A glycine, the one amino acid without a side chain, lies on a helix in the site chosen on this HEPN domain-containing protein from Actinomycetes. The rest of the site is mostly helical and mixes hydrophobic and aromatic residues with several aspartates.

Target sequence: MPVDDLIRRVAVDRLELSATHLSAADHLLRESRFRMCVGRFYYAMYHVARAAAFVAFRGDDYERHAVLPQNLPSDLRDVDALSQDLQFARLLRNDADYDPYPASDQVWEADARGLSATASSFCAVVEQFVRSELESGI

Starting sequence of the 81-residue minibinder: MDERLRELIEEFERLMEESLESEEDDPEVERRIDRMASELARLAVSASREEQYAIMRASRRYRRYARRREARRLLRRLLRR

Co-folded model of the target and the binder:
Amino acid sequence: MPVDDLIRRVAVDRLELSATHLSAADHLLRESRFRMCVGRFYYAMYHVARAAAFVAFRGDDYERHAVLPQNLPSDLRDVDALSQDLQFARLLRNDADYDPYPASDQVWEADARGLSATASSFCAVVEQFVRSELESGI
Amino acid sequence: MDERLRELIEEFERLMEESLESEEDDPEVERRIDRMASELARLAVSASREEQYAIMRASRRYRRYARRREARRLLRRLLRR
């Protein structure tokens, strides 16, 4: 399989995975499962960001959660703001994963609703970048 | 950032600090804090990026407050005769 065809397949698979997480997050939000949807919104952002890195750097996608925000492709519109969004989402997901005290789901509502808006915008902008790169002949 | 949102966050944080410093549980203050958290959640839907970060920082403080409030209630219940 030619290398460019492999890069295209992997990038598309990551876009699909991002969309799956975003859909799951939207469902959880409608069910008022606020803590759990934080993780799904973050992973939607994470996977689309990995797709962007993968196509821009021809196979290096910075899979480590802590490193990826600093390595978004510089050609992304407003890349510094997108980096901040991904970093903040990662920290919020870390809180959701590691908070040792069970509190009611309601204490997460503001986080979930704010992250929903951020994740939707982030994924739309970054997916457009990925598809544009694939159209220009990776 | 919107001045009304800034004032809401400041009052929210002030009330949480006052509640934790109080010698007695005050359910009316606690309910007011929880209502303010609900208002922040409504505002988060249409907040600017800067405002979203401020709300999320306030929400982190609220989660810590909720834990400390619950821990204090359990301790007071354990020590009561």

All structures and effects described here came from computation, and none was measured in an experiment. The binder faced the target with its second and third helices. Each step altered the parent sequence, meaning the best design up to that point, and was compared with it.

## Step 1: Y62S/R63A

Y62S/R63A was predicted to destabilize the complex greatly. In the parent, the binder's Tyr62 lay against target Val107, while its Arg63 formed salt bridges with Asp95 and Asp111 and rested on Val107 and Trp108. Serine and alanine are too short to do the same work, and no reliable binding arrangement emerged. The two losses could not be weighed separately, and the parent was retained.

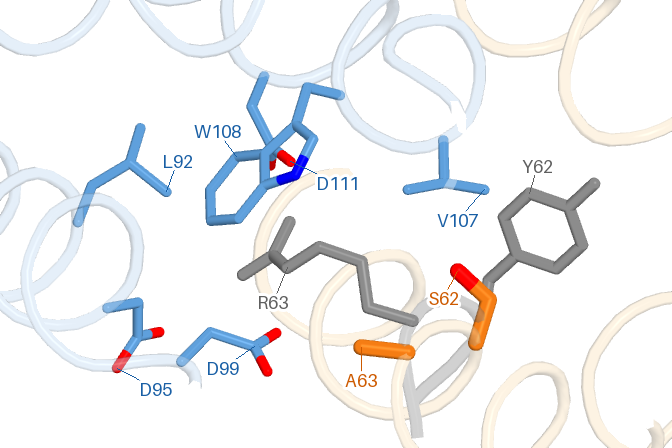
Y62S/R63A overlaid on the earlier pose near target Asp95, Val107, Trp108 and Asp111, with old side chains in gray, new ones in orange and target residues in blue. Only one of the repeated predictions is pictured each time, with dashes for its possible hydrogen bonds; only those that persist from model to model count as bonds in the text.

## Step 2: A44V

A44V was predicted to stabilize the complex. Ala44, on the binder's second helix, had only grazed target Ala110, Arg113 and Gly114, whereas valine packed against the last two. Binder Met56 also reached Gly114 while leaving Leu92, and Tyr53 gained contact with target Gln84. A glycine leaves a shallow hollow on a helix surface, which valine's two extra methyl groups probably helped to fill. This variant became the parent sequence.

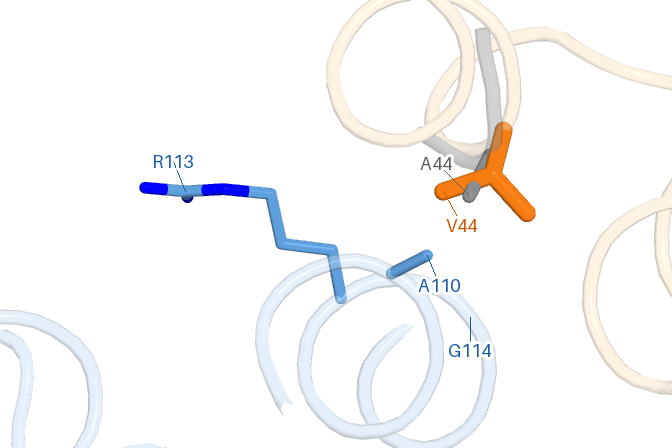
A44V beside target Ala110, Arg113 and Gly114.

## Step 3: V44T

The prediction for V44T was a less stable complex. Threonine has nearly the shape of valine and still met target Arg113 and Gly114, although binder Met56 lost its contact with Gly114. Exchanging a methyl for a hydroxyl probably put a polar group where a nonpolar one fitted better. Valine stayed.

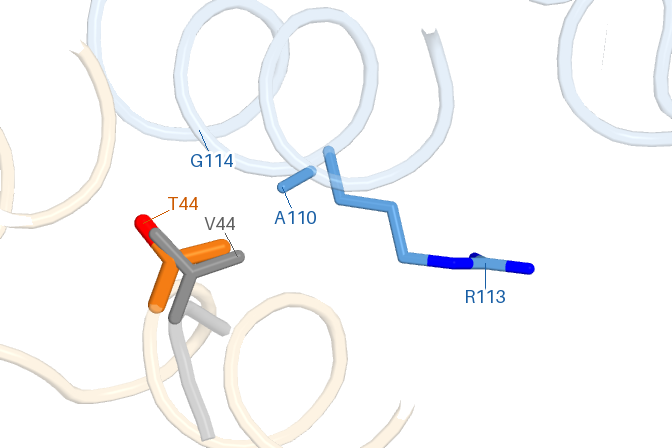
V44T with target Ala110, Arg113 and Gly114.

## Step 4: V44Y

A large destabilization was predicted for V44Y. Valine had fitted against target Arg113 and Gly114, but with tyrosine the binder could not be placed with confidence. The ring was presumably too large for the space between the helices, and the change was discarded.

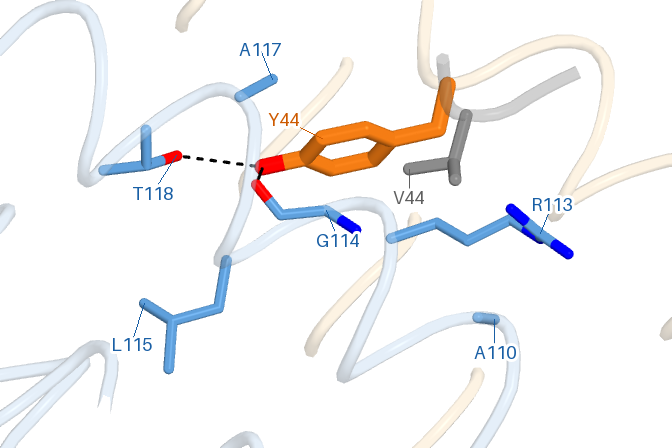
V44Y near target Ala110, Arg113, Gly114 and Ala117.

## Step 5: A41M

A41M was predicted to destabilize the complex severely. Ala41, about one turn from Val44 on the same binder helix, had sat against target Glu109 and Ala110. The methionine variant yielded no dependable model of the complex, suggesting that the helices approached too closely here for a long side chain. Alanine was kept.

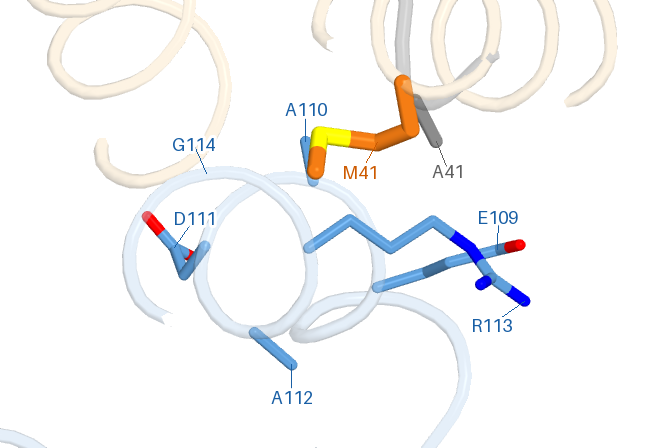
A41M superimposed on the earlier pose near target Glu109, Ala110 and Arg113.

## Step 6: Q52R

With Q52R, the complex was predicted to become more stable. In the parent, Gln52 of the binder's third helix made only glancing contact with target Ala117 and Thr118. Arginine lay along Gly114 and Ala117 and hydrogen-bonded to Thr118, so its longer chain and polar tip both appeared useful.

Neighboring binder residues adjusted as well. Arg49 gained a hydrogen bond to the backbone of target Ala81, and Met56 met Asp111. Tyr53 packed against Asp85 but gave up its bond to that residue's backbone and its contact with Gln84. Q52R joined A44V in the parent sequence.

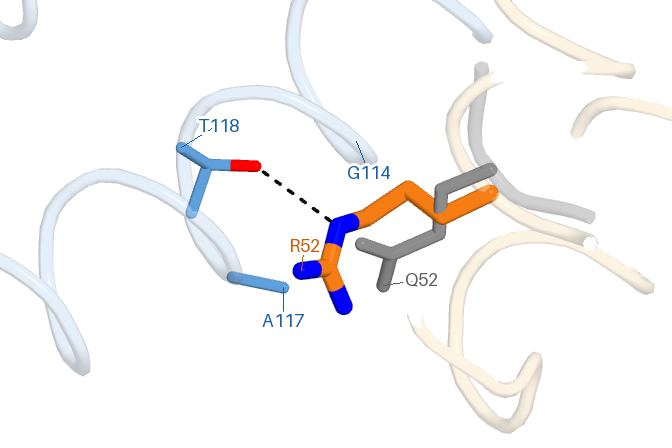
Q52R alongside target Gly114, Ala117 and Thr118.

## Step 7: A41L

A41L was predicted to leave the complex much less stable. Leucine touched target Glu109 and Ala110, as alanine had, but binder Val44 and Val45 both lost hold of Arg113. A new contact between binder Arg60 and target Leu92 did not compensate. Taken with the methionine result, this suggested that bulk at position 41 pushed the second helix away from the target. The change was dropped.

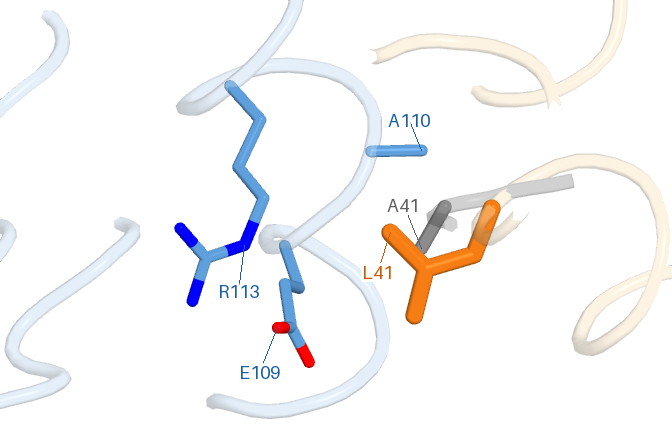
A41L facing target Glu109, Ala110 and Arg113.

## Step 8: Y53A

Y53A left the predicted stability essentially unchanged. The binder's Tyr53 had hydrogen-bonded to target Asp85 and packed against both Asp85 and Phe88, while alanine made no lasting contact. The contacts did not explain why this loss cost so little. With nothing gained, tyrosine remained.

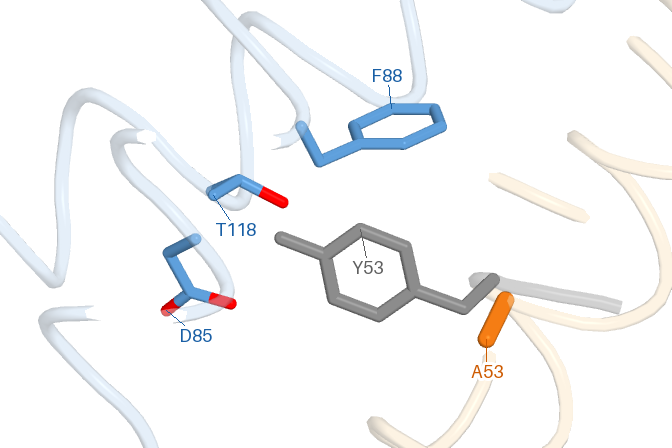
Y53A near target Asp85, Phe88 and Thr118.

## Step 9: Y53S

Y53S was predicted neither to stabilize nor to destabilize the complex appreciably. Serine kept none of tyrosine's contacts with target Asp85 and Phe88, and binder Arg49 lost its hydrogen bond to the Ala81 backbone. Two small replacements had now been tolerated, implying that the ring contributed less than its contacts suggested. The parent stood.

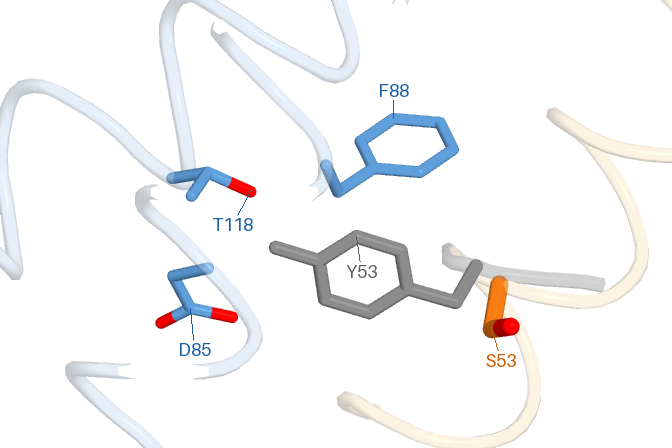
Y53S with target Asp85, Phe88 and Thr118.

## Step 10: S59L/R67F

Together, S59L/R67F were predicted to destabilize the complex strongly. On the third helix, leucine replaced Ser59's hydrogen bond to target Asp111 with packing against Ala110. Phenylalanine preserved Arg67's contact with Tyr101, in a target loop, but could not form its salt bridge with Asp99. Binder Arg63 packed more closely on Asp95, while the second helix lost contacts with Glu109 and Arg113. Each change deprived a target aspartate of a partner, so either could have been responsible. Neither was adopted.

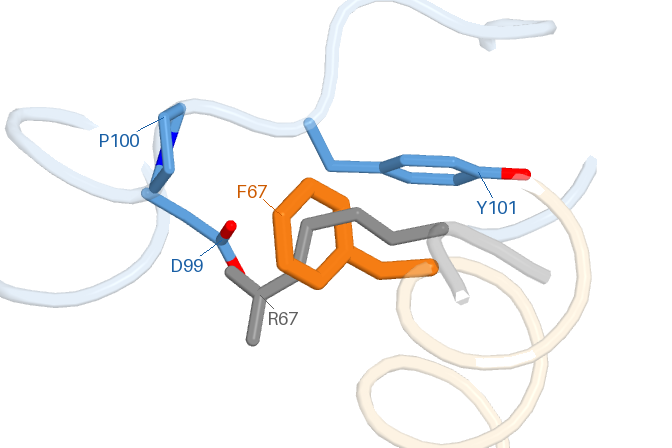
The R67F change beside target Asp99, Pro100 and Tyr101.

## Step 11: S59T/R60Y

S59T/R60Y had little net effect on predicted stability. Threonine, which retains a hydroxyl, kept the hydrogen bond to target Asp111 and added contact with Ala110. Tyrosine gave up Arg60's salt bridge and merely brushed Asp95, and binder Tyr53 no longer packed against Asp85. A gain may have offset a loss, or both changes may have been minor. The parent was unchanged.

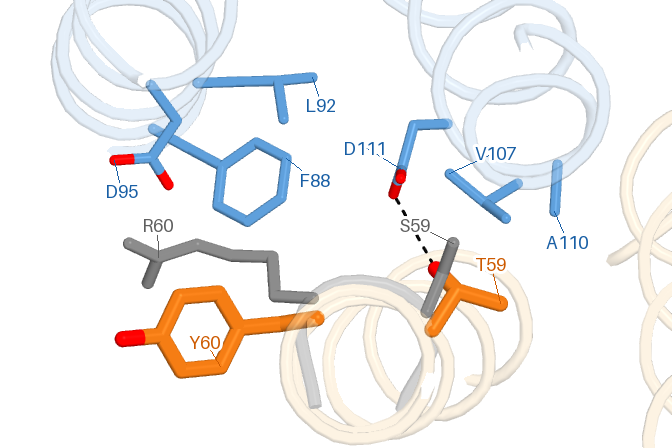
S59T/R60Y near target Leu92, Asp95, Ala110 and Asp111.

## Step 12: S59E

A far less stable complex was predicted for S59E. Glutamate touched target Ala110 but lost serine's hydrogen bond to Asp111, and binder Met56 and Tyr53 lost packing against Leu115 and Asp85, respectively. Charge repulsion from Asp111 was a likely cause, perhaps together with crowding. Both replacements lacking a hydroxyl at position 59 had occurred in much poorer designs, although only glutamate was tried alone. Serine was retained.

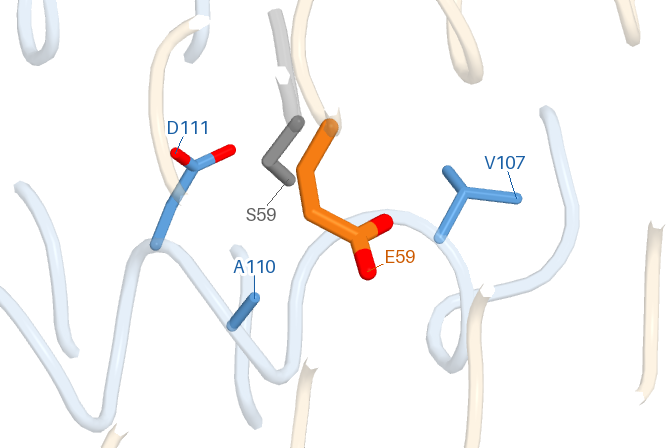
S59E next to target Val107, Ala110 and Asp111.

## Step 13: V44L/M56W

V44L/M56W was predicted to destabilize the complex markedly. Leucine kept contact with target Gly114 but traded Arg113 for Ala110. Met56 had lain among target Phe88, Asp111, Gly114 and Leu115, and tryptophan kept all of these except Asp111 while adding Leu92 and Thr118.

Binder Tyr53 and Arg60 gained contacts, but Val45 left target Arg113, Arg52 left Gly114, and Arg49 lost its bond to the Ala81 backbone. Two larger side chains around the same glycine probably overfilled the space, though their separate effects were unknown. Both were set aside.

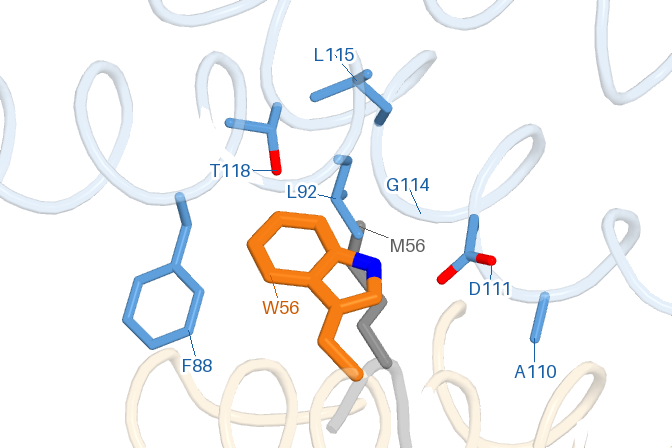
The M56W change among target Phe88, Leu92, Gly114, Leu115 and Thr118.

## Step 14: R49L

R49L was predicted to destabilize the complex. Near the start of the binder's third helix, Arg49 had formed a salt bridge with target Asp85, packed against Ala81 and hydrogen-bonded to its backbone. Leucine, shorter and uncharged, found no stable contact. This edge of the site appeared to favor a long, positive hydrogen-bond donor, and arginine stayed.

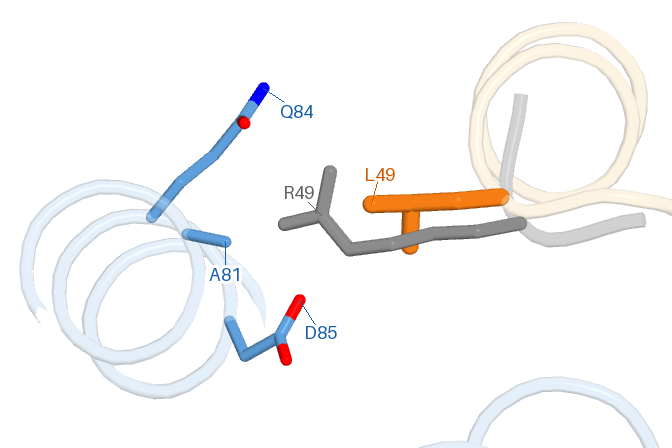
R49L opposite target Ala81, Gln84 and Asp85.

## Step 15: R57L

Predicted stability was about the same after R57L. The binder's Arg57 had scarcely reached target Phe88, whereas leucine packed against it. Binder Arg60 also met Leu92, but Met56 lost contact with Asp111. Although leucine suits an aromatic neighbor, the added packing brought no net benefit and was not carried forward.

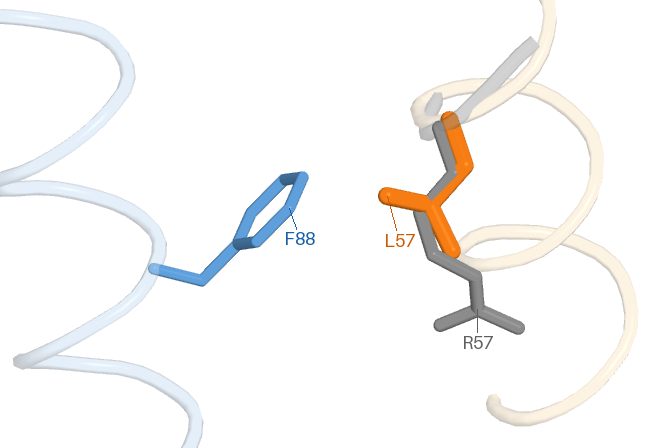
R57L beside target Phe88.

## Step 16: A47G/R60K

A47G/R60K was predicted to stabilize the complex. Position 47, in the loop between the binder's second and third helices, made no persistent target contact as either alanine or glycine. Lys60 preserved Arg60's salt bridge with target Asp95, and binder Tyr53 lost its packing against Asp85. These contacts did not account for the improvement. Glycine may have eased the turn, or lysine may have fitted better, but neither was tested alone. Both entered the parent sequence.

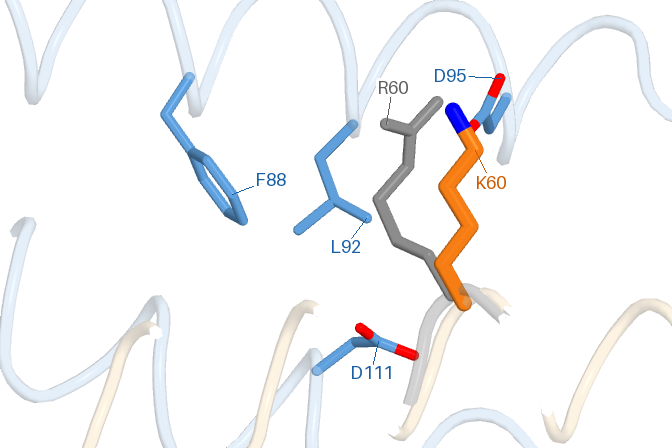
The R60K change near target Phe88, Leu92, Asp95 and Asp111.

## Step 17: V44Y/R52K

For V44Y/R52K, the predicted destabilization was large. Val44 had covered target Arg113 and Gly114, while Arg52 had lain along Gly114 and Ala117 and bonded to Thr118. The variant gave no trustworthy binding arrangement. Tyrosine alone had done the same in step 4, so it was the likelier cause, and little could be learned about lysine. The parent was kept.

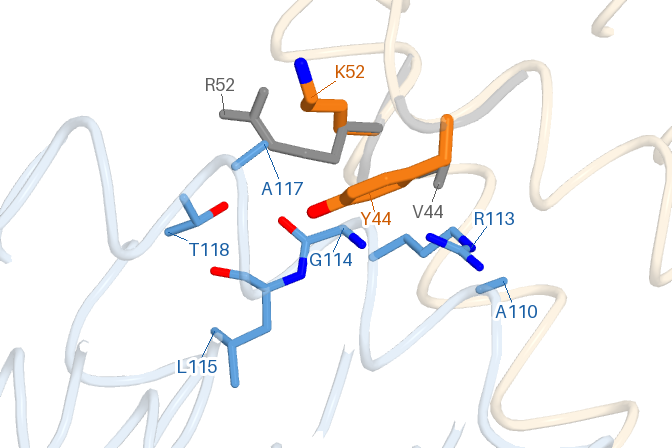
V44Y/R52K overlaid on the earlier pose near target Arg113, Gly114, Ala117 and Thr118.

## Step 18: E23P

E23P made no appreciable difference to predicted stability. Position 23 lay in a binder loop away from the interface, and neither glutamate nor proline engaged the target. The loop apparently tolerated proline's restricted backbone without benefiting from it, and glutamate remained.

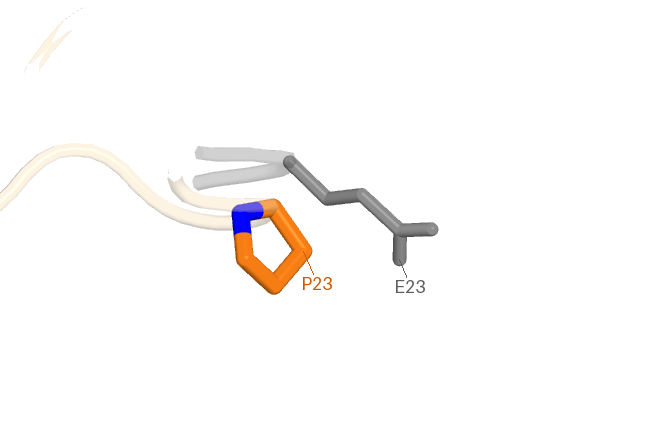
E23P, with no target residue close enough to be drawn.

## The resulting design

The best design was the one reached in step 16, carrying A44V/A47G/Q52R/R60K. Its complex was modelled with confidence and was predicted to be far more stable than the starting one.

Final sequence: MDERLRELIEEFERLMEESLESEEDDPEVERRIDRMASELARLVVSGSREERYAIMRASKRYRRYARRREARRLLRRLLRR

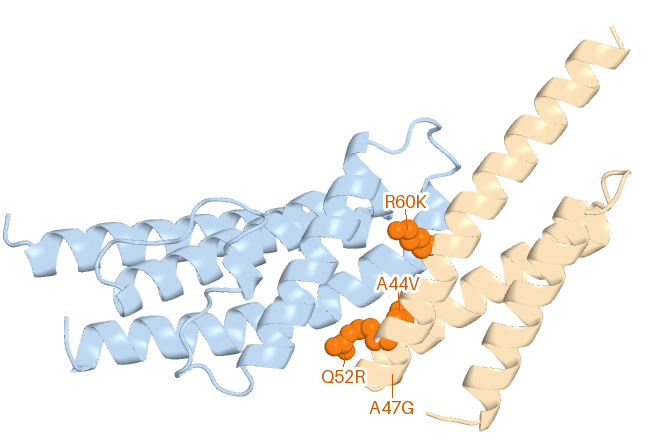
The whole final complex, with the target in pale blue, the binder in pale orange and the side chains that differ from the start as orange spheres.

The predictions favored a close, carefully sized fit against the target helix running from Glu109 to Thr118. On the binder, this meant a small alanine at 41, a compact nonpolar valine at 44 and a long arginine at 52 reaching Thr118. Val45 covered target Arg113, and the flexible Met56 lay between Phe88 and Gly114. Methionine or leucine at 41, threonine or tyrosine at 44, and joint enlargement of 44 and 56 were all disfavored.

Around this core, the predictions favored positive charges and hydrogen-bond donors facing the target's aspartates. Binder Arg49 paired with Asp85, a small hydroxyl side chain at 59 with Asp111, and Lys60 with Asp95. Arg63 bridged Asp95, Asp99 and Asp111 beside Tyr62, and Arg67 met Asp99, although the evidence for those three binder residues came only from paired changes. Binder positions 53 and 57 tolerated the replacements tried. The predictions argued chiefly against crowding the helix that bears Gly114, removing the charge at 49 or the Tyr62 and Arg63 pair, and placing a negative charge beside Asp111.